The target is the broad specificity phosphatase PhoE from Micromonosporaceae: MTAVQGERVIVVRHAMPAVDPDVPSEQWQLAQESRVAARLLRLHVCHPAYYVASTEPKAAQTMQEIAGAQRVVRDAGLAEVHRPHVWFTDEGYHSAALAYARGECPEGWEPRDQVIERFDAAVVRHAAAAAAQNRTLVMGTHGLAPTVWMASRYQLATDPARFWADLRFPDIVEIDLRASTVSCLTH

The starting design is a helical minibinder of 67 residues: SREEKRKQAARNLEAAIYALRIILAYLRRQAAEGKSELPPEIGKLIREGIELSIELLEGILAIVRSM

Computed backbone of the complex, before any changes:
Amino acid sequence: MTAVQGERVIVVRHAMPAVDPDVPSEQWQLAQESRVAARLLRLHVCHPAYYVASTEPKAAQTMQEIAGAQRVVRDAGLAEVHRPHVWFTDEGYHSAALAYARGECPEGWEPRDQVIERFDAAVVRHAAAAAAQNRTLVMGTHGLAPTVWMASRYQLATDPARFWADLRFPDIVEIDLRASTVSCLTH
Amino acid sequence: SREEKRKQAARNLEAAIYALRIILAYLRRQAAEGKSELPPEIGKLIREGIELSIELLEGILAIVRSM
Repeated sequence: MTAVQGERVIVVRHAMPAVDPDVPSEQWQLAQESRVAARLLRLHVCHPAYYVASTEPKAAQTMQEIAGAQRVVRDAGLAEVHRPHVWFTDEGYHSAALAYARGECPEGWEPRDQVIERFDAAVVRHAAAAAAQNRTLVMGTHGLAPTVWMASRYQLATDPARFWADLRFPDIVEIDLRASTVSCLTH
Repeated sequence: SREEKRKQAARNLEAAIYALRIILAYLRRQAAEGKSELPPEIGKLIREGIELSIELLEGILAIVRSM
């Protein structure tokens, strides 16, 4: 007798980092004032959970707030879209990220197919591990990489650029693997 | 500096407001799905208290931003 359980995957966008212009954004730490919101995302997690996060500190730290004392595995496949270390205003990054979500690839940015491939491989690895433990997969990541990955695999409620633009810091999204649907749990 | 403290206060308020919105979203979903353990009247009062708290903090944030 095969027990049928709904399969769900939880995707977490990290909480607001402490911005440091002297440090590459991949190394930014989670802001102190953001820790409570990160922790409260636990209310939206399905338990028991298997936790994995991007190796970037802000994402790993967000996931550790959610996981409490439980282990958070690290996987670089869940990292944000790689891009050149250039001077950005907030508006400049926002415009480039929107273009990327629409299907453009600003010069020097990681190609979308490469992002989707590495992200999907990480999801496959950890979904298998979570299933072996009879746990819900919970992935701590960023905004843009998971958006393009989800758009490639599932039906989003909006176009990918709008989906990305509506994400908050932090945010939490549920994928129902059986229905192939994506739901934002906080809005 | 004074400006740095004002910006930090704004970030703290923004974080607090969003924390309350995360809780509120959870409570609304629990009620909508029939999963709330609270009597309906009590759940409603709690959600309304959170909504009022958000309104108050948003007002304070607007003042901080105008400084």

The binder's first helix lies against a target helix and neighbouring loops. Binder R11 forms a salt bridge with target E33, while binder I22, I23 and Y26 cover a hydrophobic stretch formed by target A37, L40, L41 and L43. Binder Y18 rests on the target's R168–P170 loop, and binder R29 hydrogen-bonds to target H44 and the L185 backbone.

All structures and changes in binding described here are computed, not measured. Each step modifies the incumbent, the best design so far.

## Step 1: R11N+Y18D+R29T

Following R11N+Y18D+R29T, the target is predicted to be bound far worse than by the starting design, which remains the incumbent. The variant cannot be placed reliably, so its contacts are unknown. The shorter side chains plausibly give up the links to target E33, P170 and H44, but their separate effects cannot be resolved.

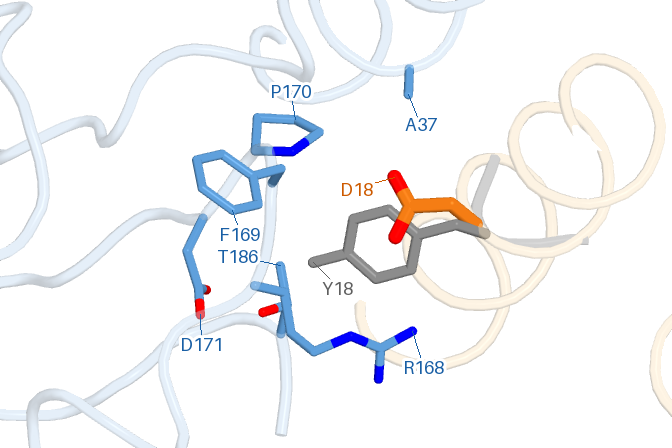
Y18D laid onto the earlier pose, with the old side chain gray, the new one orange, and target A37, R168–D171 and T186 blue. Each close-up shows one of several predicted models, with close polar atoms joined by dashes; the description keeps to bonds found in a majority of the models.

## Step 2: Q8H+R11Y+Y26I

One would expect the Q8H+R11Y+Y26I variant to bind far more weakly than the incumbent. Again, no dependable pose emerges. Binder Q8 only grazes target E33, so likelier causes are the loss of the charge at position 11 or the changed shape at position 26, beside target L43 and H44. Nothing is kept.

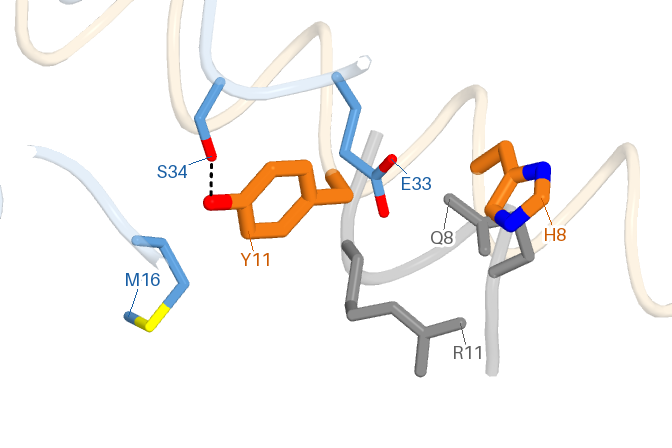
R11Y and Q8H near target M16, E33 and S34.

## Step 3: Y26F

Y26F leaves the design a stronger binder in the prediction, and it becomes the incumbent. The ring stays against target L43 but no longer rests on H44. Binder I22 gains contact with target P170, while binder Y18 loses its packing and hydrogen bond there. A ring without a hydroxyl may better suit the nonpolar leucine.

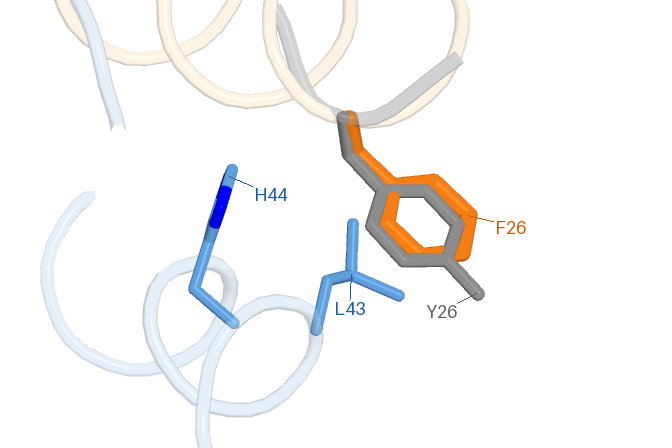
Y26F beside target L43 and H44.

## Step 4: N12D+A15E+K44E

When it comes to N12D+A15E+K44E, predicted binding gets worse, and the incumbent stands. Binder A15 sits against target E33, whereas the glutamate hardly reaches it, perhaps because like charges repel. Binder Q8 and R11 also lose their bonds to E33, although Y18 gains hydrogen bonds to the target loops. Binder D12 and E44 make no lasting target contact.

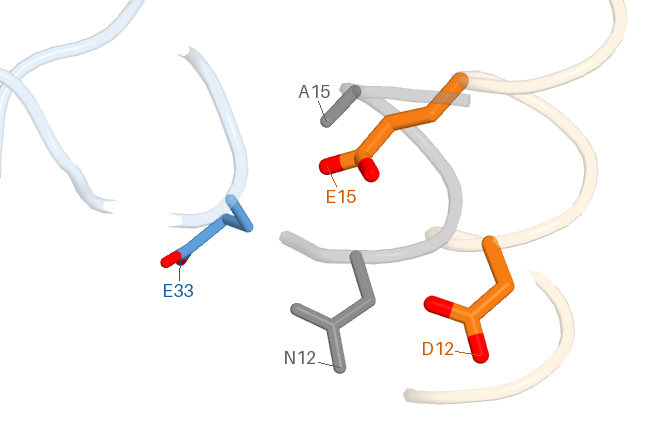
A15E and N12D near target E33.

## Step 5: A15M

If A15M were made on this incumbent, binding would be expected to suffer severely, so it is set aside. The methionine only brushes target E33 and S34. Binder Q8 and R11 again release E33, and binder A19 leaves target A37. In this setting, the larger side chain seems to disturb its neighbours without finding a place of its own.

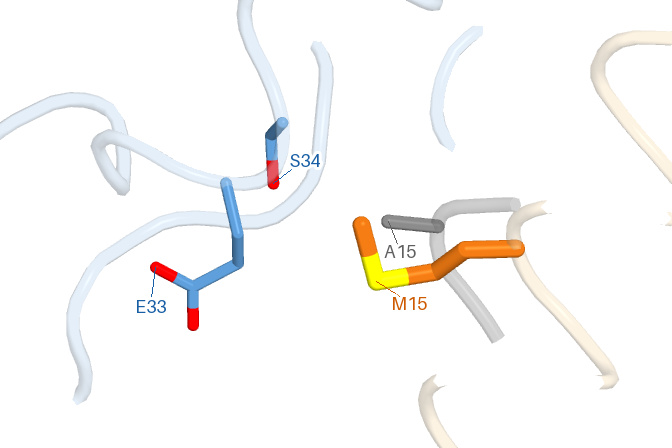
A15M beside target E33 and S34.

## Step 6: E14M+F26R+R29M

With E14M+F26R+R29M, the modelled association deteriorates sharply, and the incumbent stays. No trustworthy pose is available. Binder E14 has no stable target contact to lose, so suspicion falls on the other substitutions: F26R would put a charge against target L43, and R29M removes the hydrogen-bond donor serving target H44 and L185.

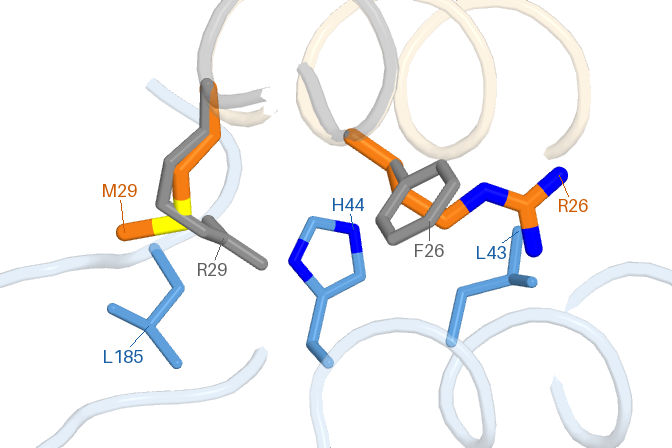
R29M and F26R laid onto the earlier pose, with target L43, H44 and L185.

## Step 7: R11H

Following R11H, the target is predicted to be bound far worse, and the substitution is dropped. The salt bridge to target E33 dwindles to a glancing contact. Histidine is shorter than arginine and mostly neutral, so reach, charge or both probably matter here.

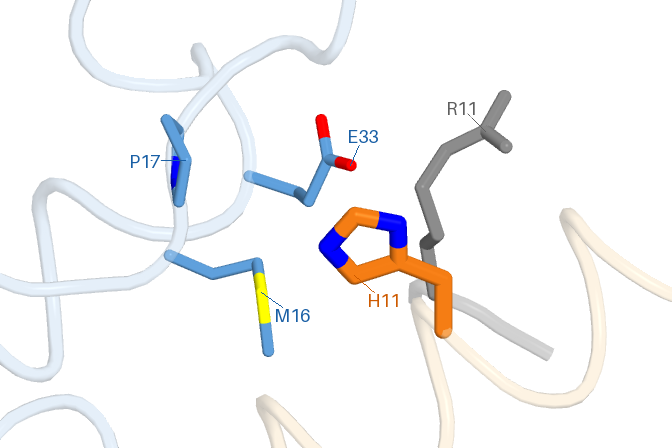
R11H near target M16, P17 and E33.

## Step 8: A25G

One would expect the A25G variant to bind more weakly than the incumbent, which is retained. Alanine's methyl group rests on target T186, whereas glycine only skims target H44, L185 and T186. Binder I22 picks up contact with T186, apparently without compensating. Glycine may also destabilize the helix.

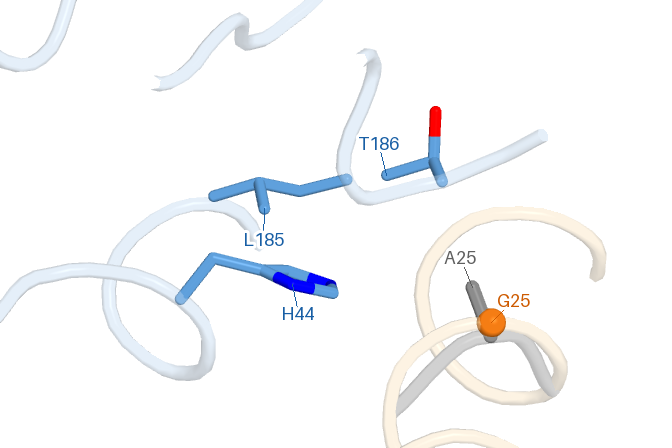
A25G facing target H44, L185 and T186.

## Step 9: R29H

R29H leaves the design a much weaker binder by prediction, and is discarded. Histidine keeps the hydrogen bond to the target's L185 backbone but loses both the packing and the hydrogen bond with target H44. This suggests that arginine's long reach to H44 is valuable.

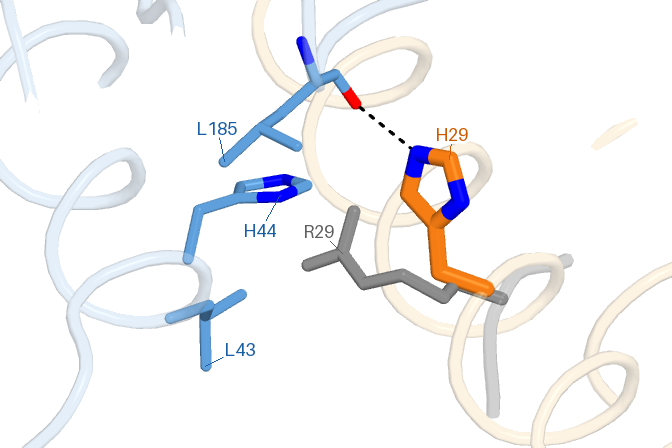
R29H beside target L43, H44 and L185.

## Step 10: A19Q+I22L+A25L

As for A19Q+I22L+A25L, computed binding gets far worse, and the incumbent holds. Binder position 19 trades target A37 for V36 and L40, position 22 loses target A37 and P170, and position 25 moves from target T186 to L185. The pose shifts, and binder Q8, R11 and A15 lose their hold on target E33. Added bulk at the two alanine positions may be displacing the helix.

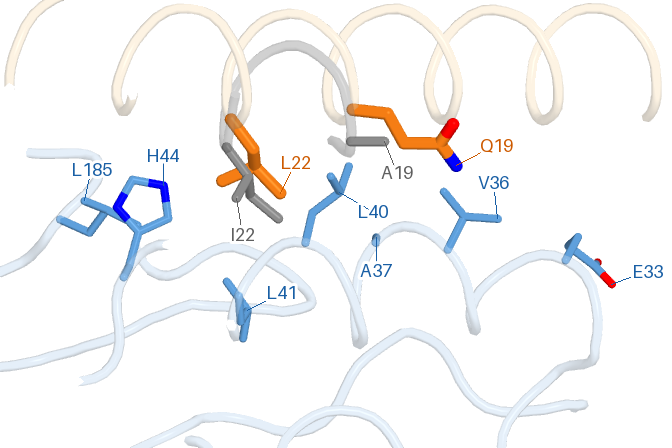
I22L and A19Q among target residues including V36, A37, L40, L41 and H44.

## Step 11: N12D+G43R+I54F

If N12D+G43R+I54F were made, binding would be expected to improve, and this variant becomes the incumbent. The substituted residues' contacts do not explain why: binder D12 lies near the like charge of target E33, and binder R43 and F54 have no persistent target contact. Elsewhere, binder A19, I22 and I42 gain packing on target V36, T186 and L43, respectively, so the benefit may be indirect.

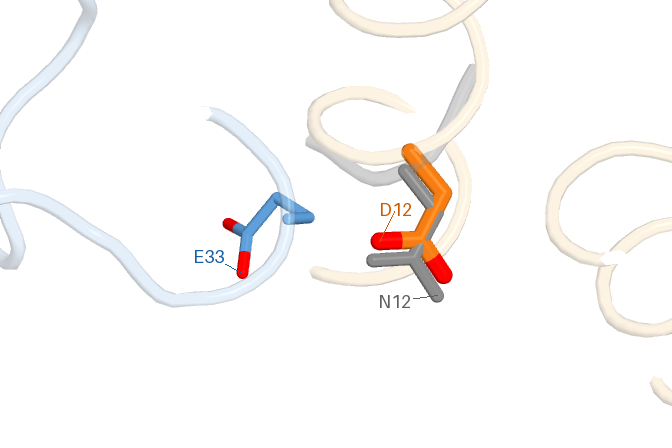
N12D near target E33.

## Step 12: F26L+I42S+S53Q

With F26L+I42S+S53Q, the predicted association deteriorates greatly, and none is carried forward. Binder L26 still meets target L43 and adds H44, but binder S42 largely loses isoleucine's contact with L43. Position 53 stays at the fringe of target V36. Thinner hydrophobic cover around L43 is a plausible cause.

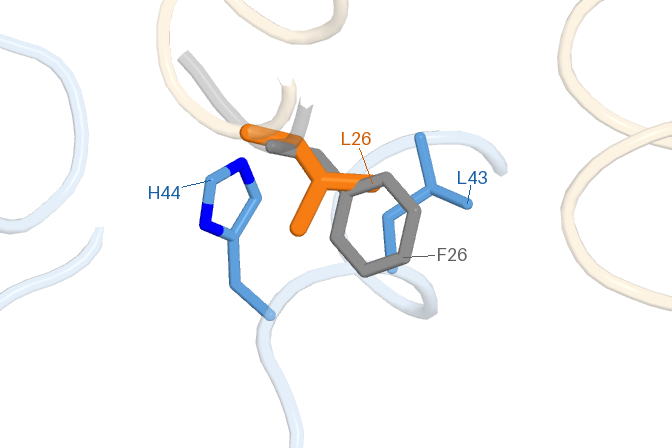
F26L beside target L43 and H44.

## Step 13: F26Y+L45V+F54L

Following F26Y+L45V+F54L, the target is expected to be bound far worse, so the incumbent remains. Binder L45, on the second helix, spans target R39, L40, R42 and L43, while the shorter valine holds none of them. Binder I42 and I46 also lose target L43. This lost packing probably matters, but F26Y also reverses an earlier gain, and F54L could act indirectly.

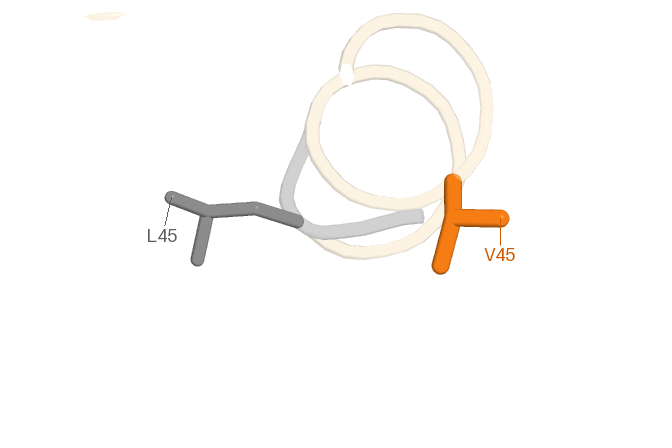
L45V, with the old binder laid onto the new pose and no target residue close enough to draw.

## Step 14: A25T+R29Y+L52M

One would expect the A25T+R29Y+L52M variant to bind far more weakly, and it is not adopted. Binder T25 adds packing on target H44 and a hydrogen bond to the T186 backbone. However, position 29 loses its hydrogen bond to target H44, and position 52 leaves target V36. These and other losses appear to outweigh the additions.

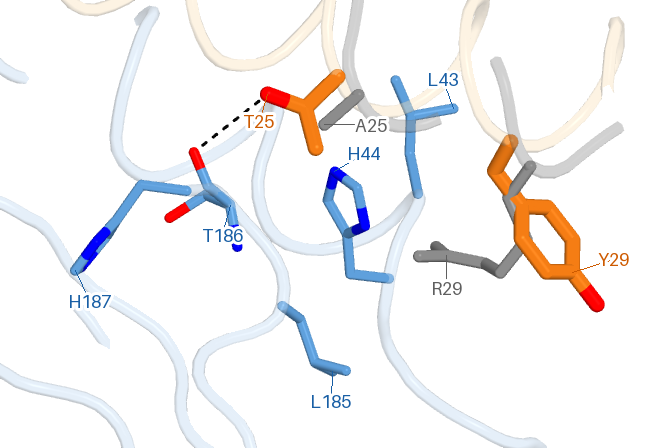
A25T and R29Y near target L43, H44 and L185–H187.

## Step 15: A15M+Y18Q+E55R

A15M+Y18Q+E55R leaves the design a stronger predicted binder, and all three are kept. Binder M15 lies against target M16 and E33. Binder Q18 keeps contact with target R168 and adds packing and a backbone hydrogen bond at P170, while binder R55 makes no sustained contact. Binder R11 exchanges its salt bridge for packing on target M16, and binder L52 gains target E33 and A37.

A15M alone fares badly in step 5, so its effect seems to depend on the surrounding sequence. The slimmer Q18 might let it settle, but no variant isolates that pairing.

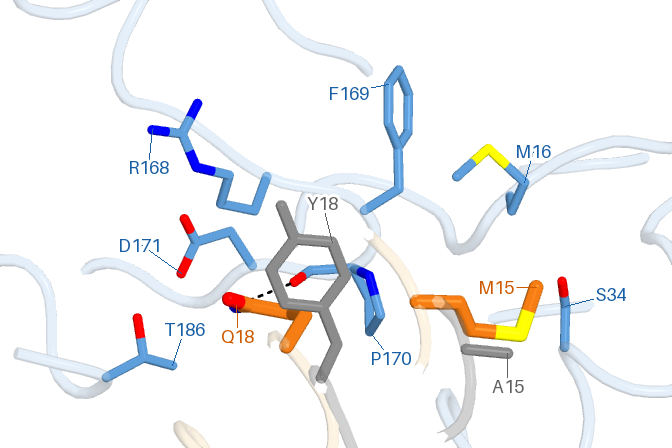
Y18Q and A15M with target M16, S34, R168–D171 and T186.

## The resulting design

The best design overall comes from step 15. It carries N12D+A15M+Y18Q+Y26F+G43R+I54F+E55R and is predicted to bind far better than the start: SREEKRKQAARDLEMAIQALRIILAFLRRQAAEGKSELPPEIRKLIREGIELSFRLLEGILAIVRSM

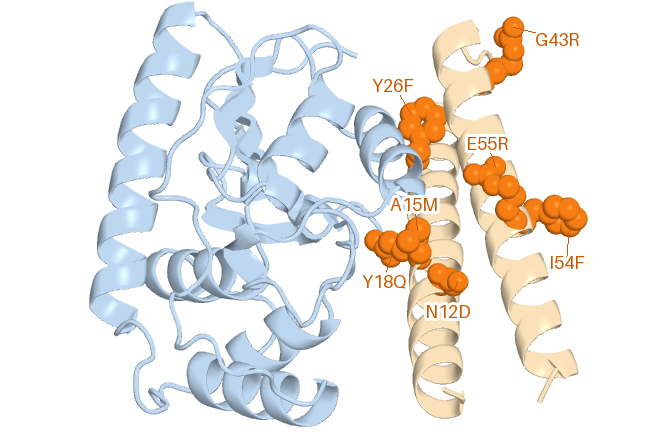
The final complex, with the target pale blue, the binder pale orange and side chains that differ from the start as orange spheres.

## What this target wants

The predictions favor hydrophobic cover of the target helix from V36 to L43, supplied by binder I22, I23 and F26 on the first helix and I42, L45, I46 and L52 on the second. Phenylalanine is preferred to tyrosine at position 26. At one end, they favor binder R29 reaching target H44, with A25 against target T186. At the other, they favor binder R11, whether it meets target E33 or M16. Binder M15 and Q18, facing target M16 and P170, are supported only as part of a combination.

The predictions argue against replacing R11 or R29, or putting glycine at position 25. Less directly, the combined substitutions warn against shortening the binder side chains around target L43, placing a charge at position 15 or 26, and enlarging positions 19 and 25 together.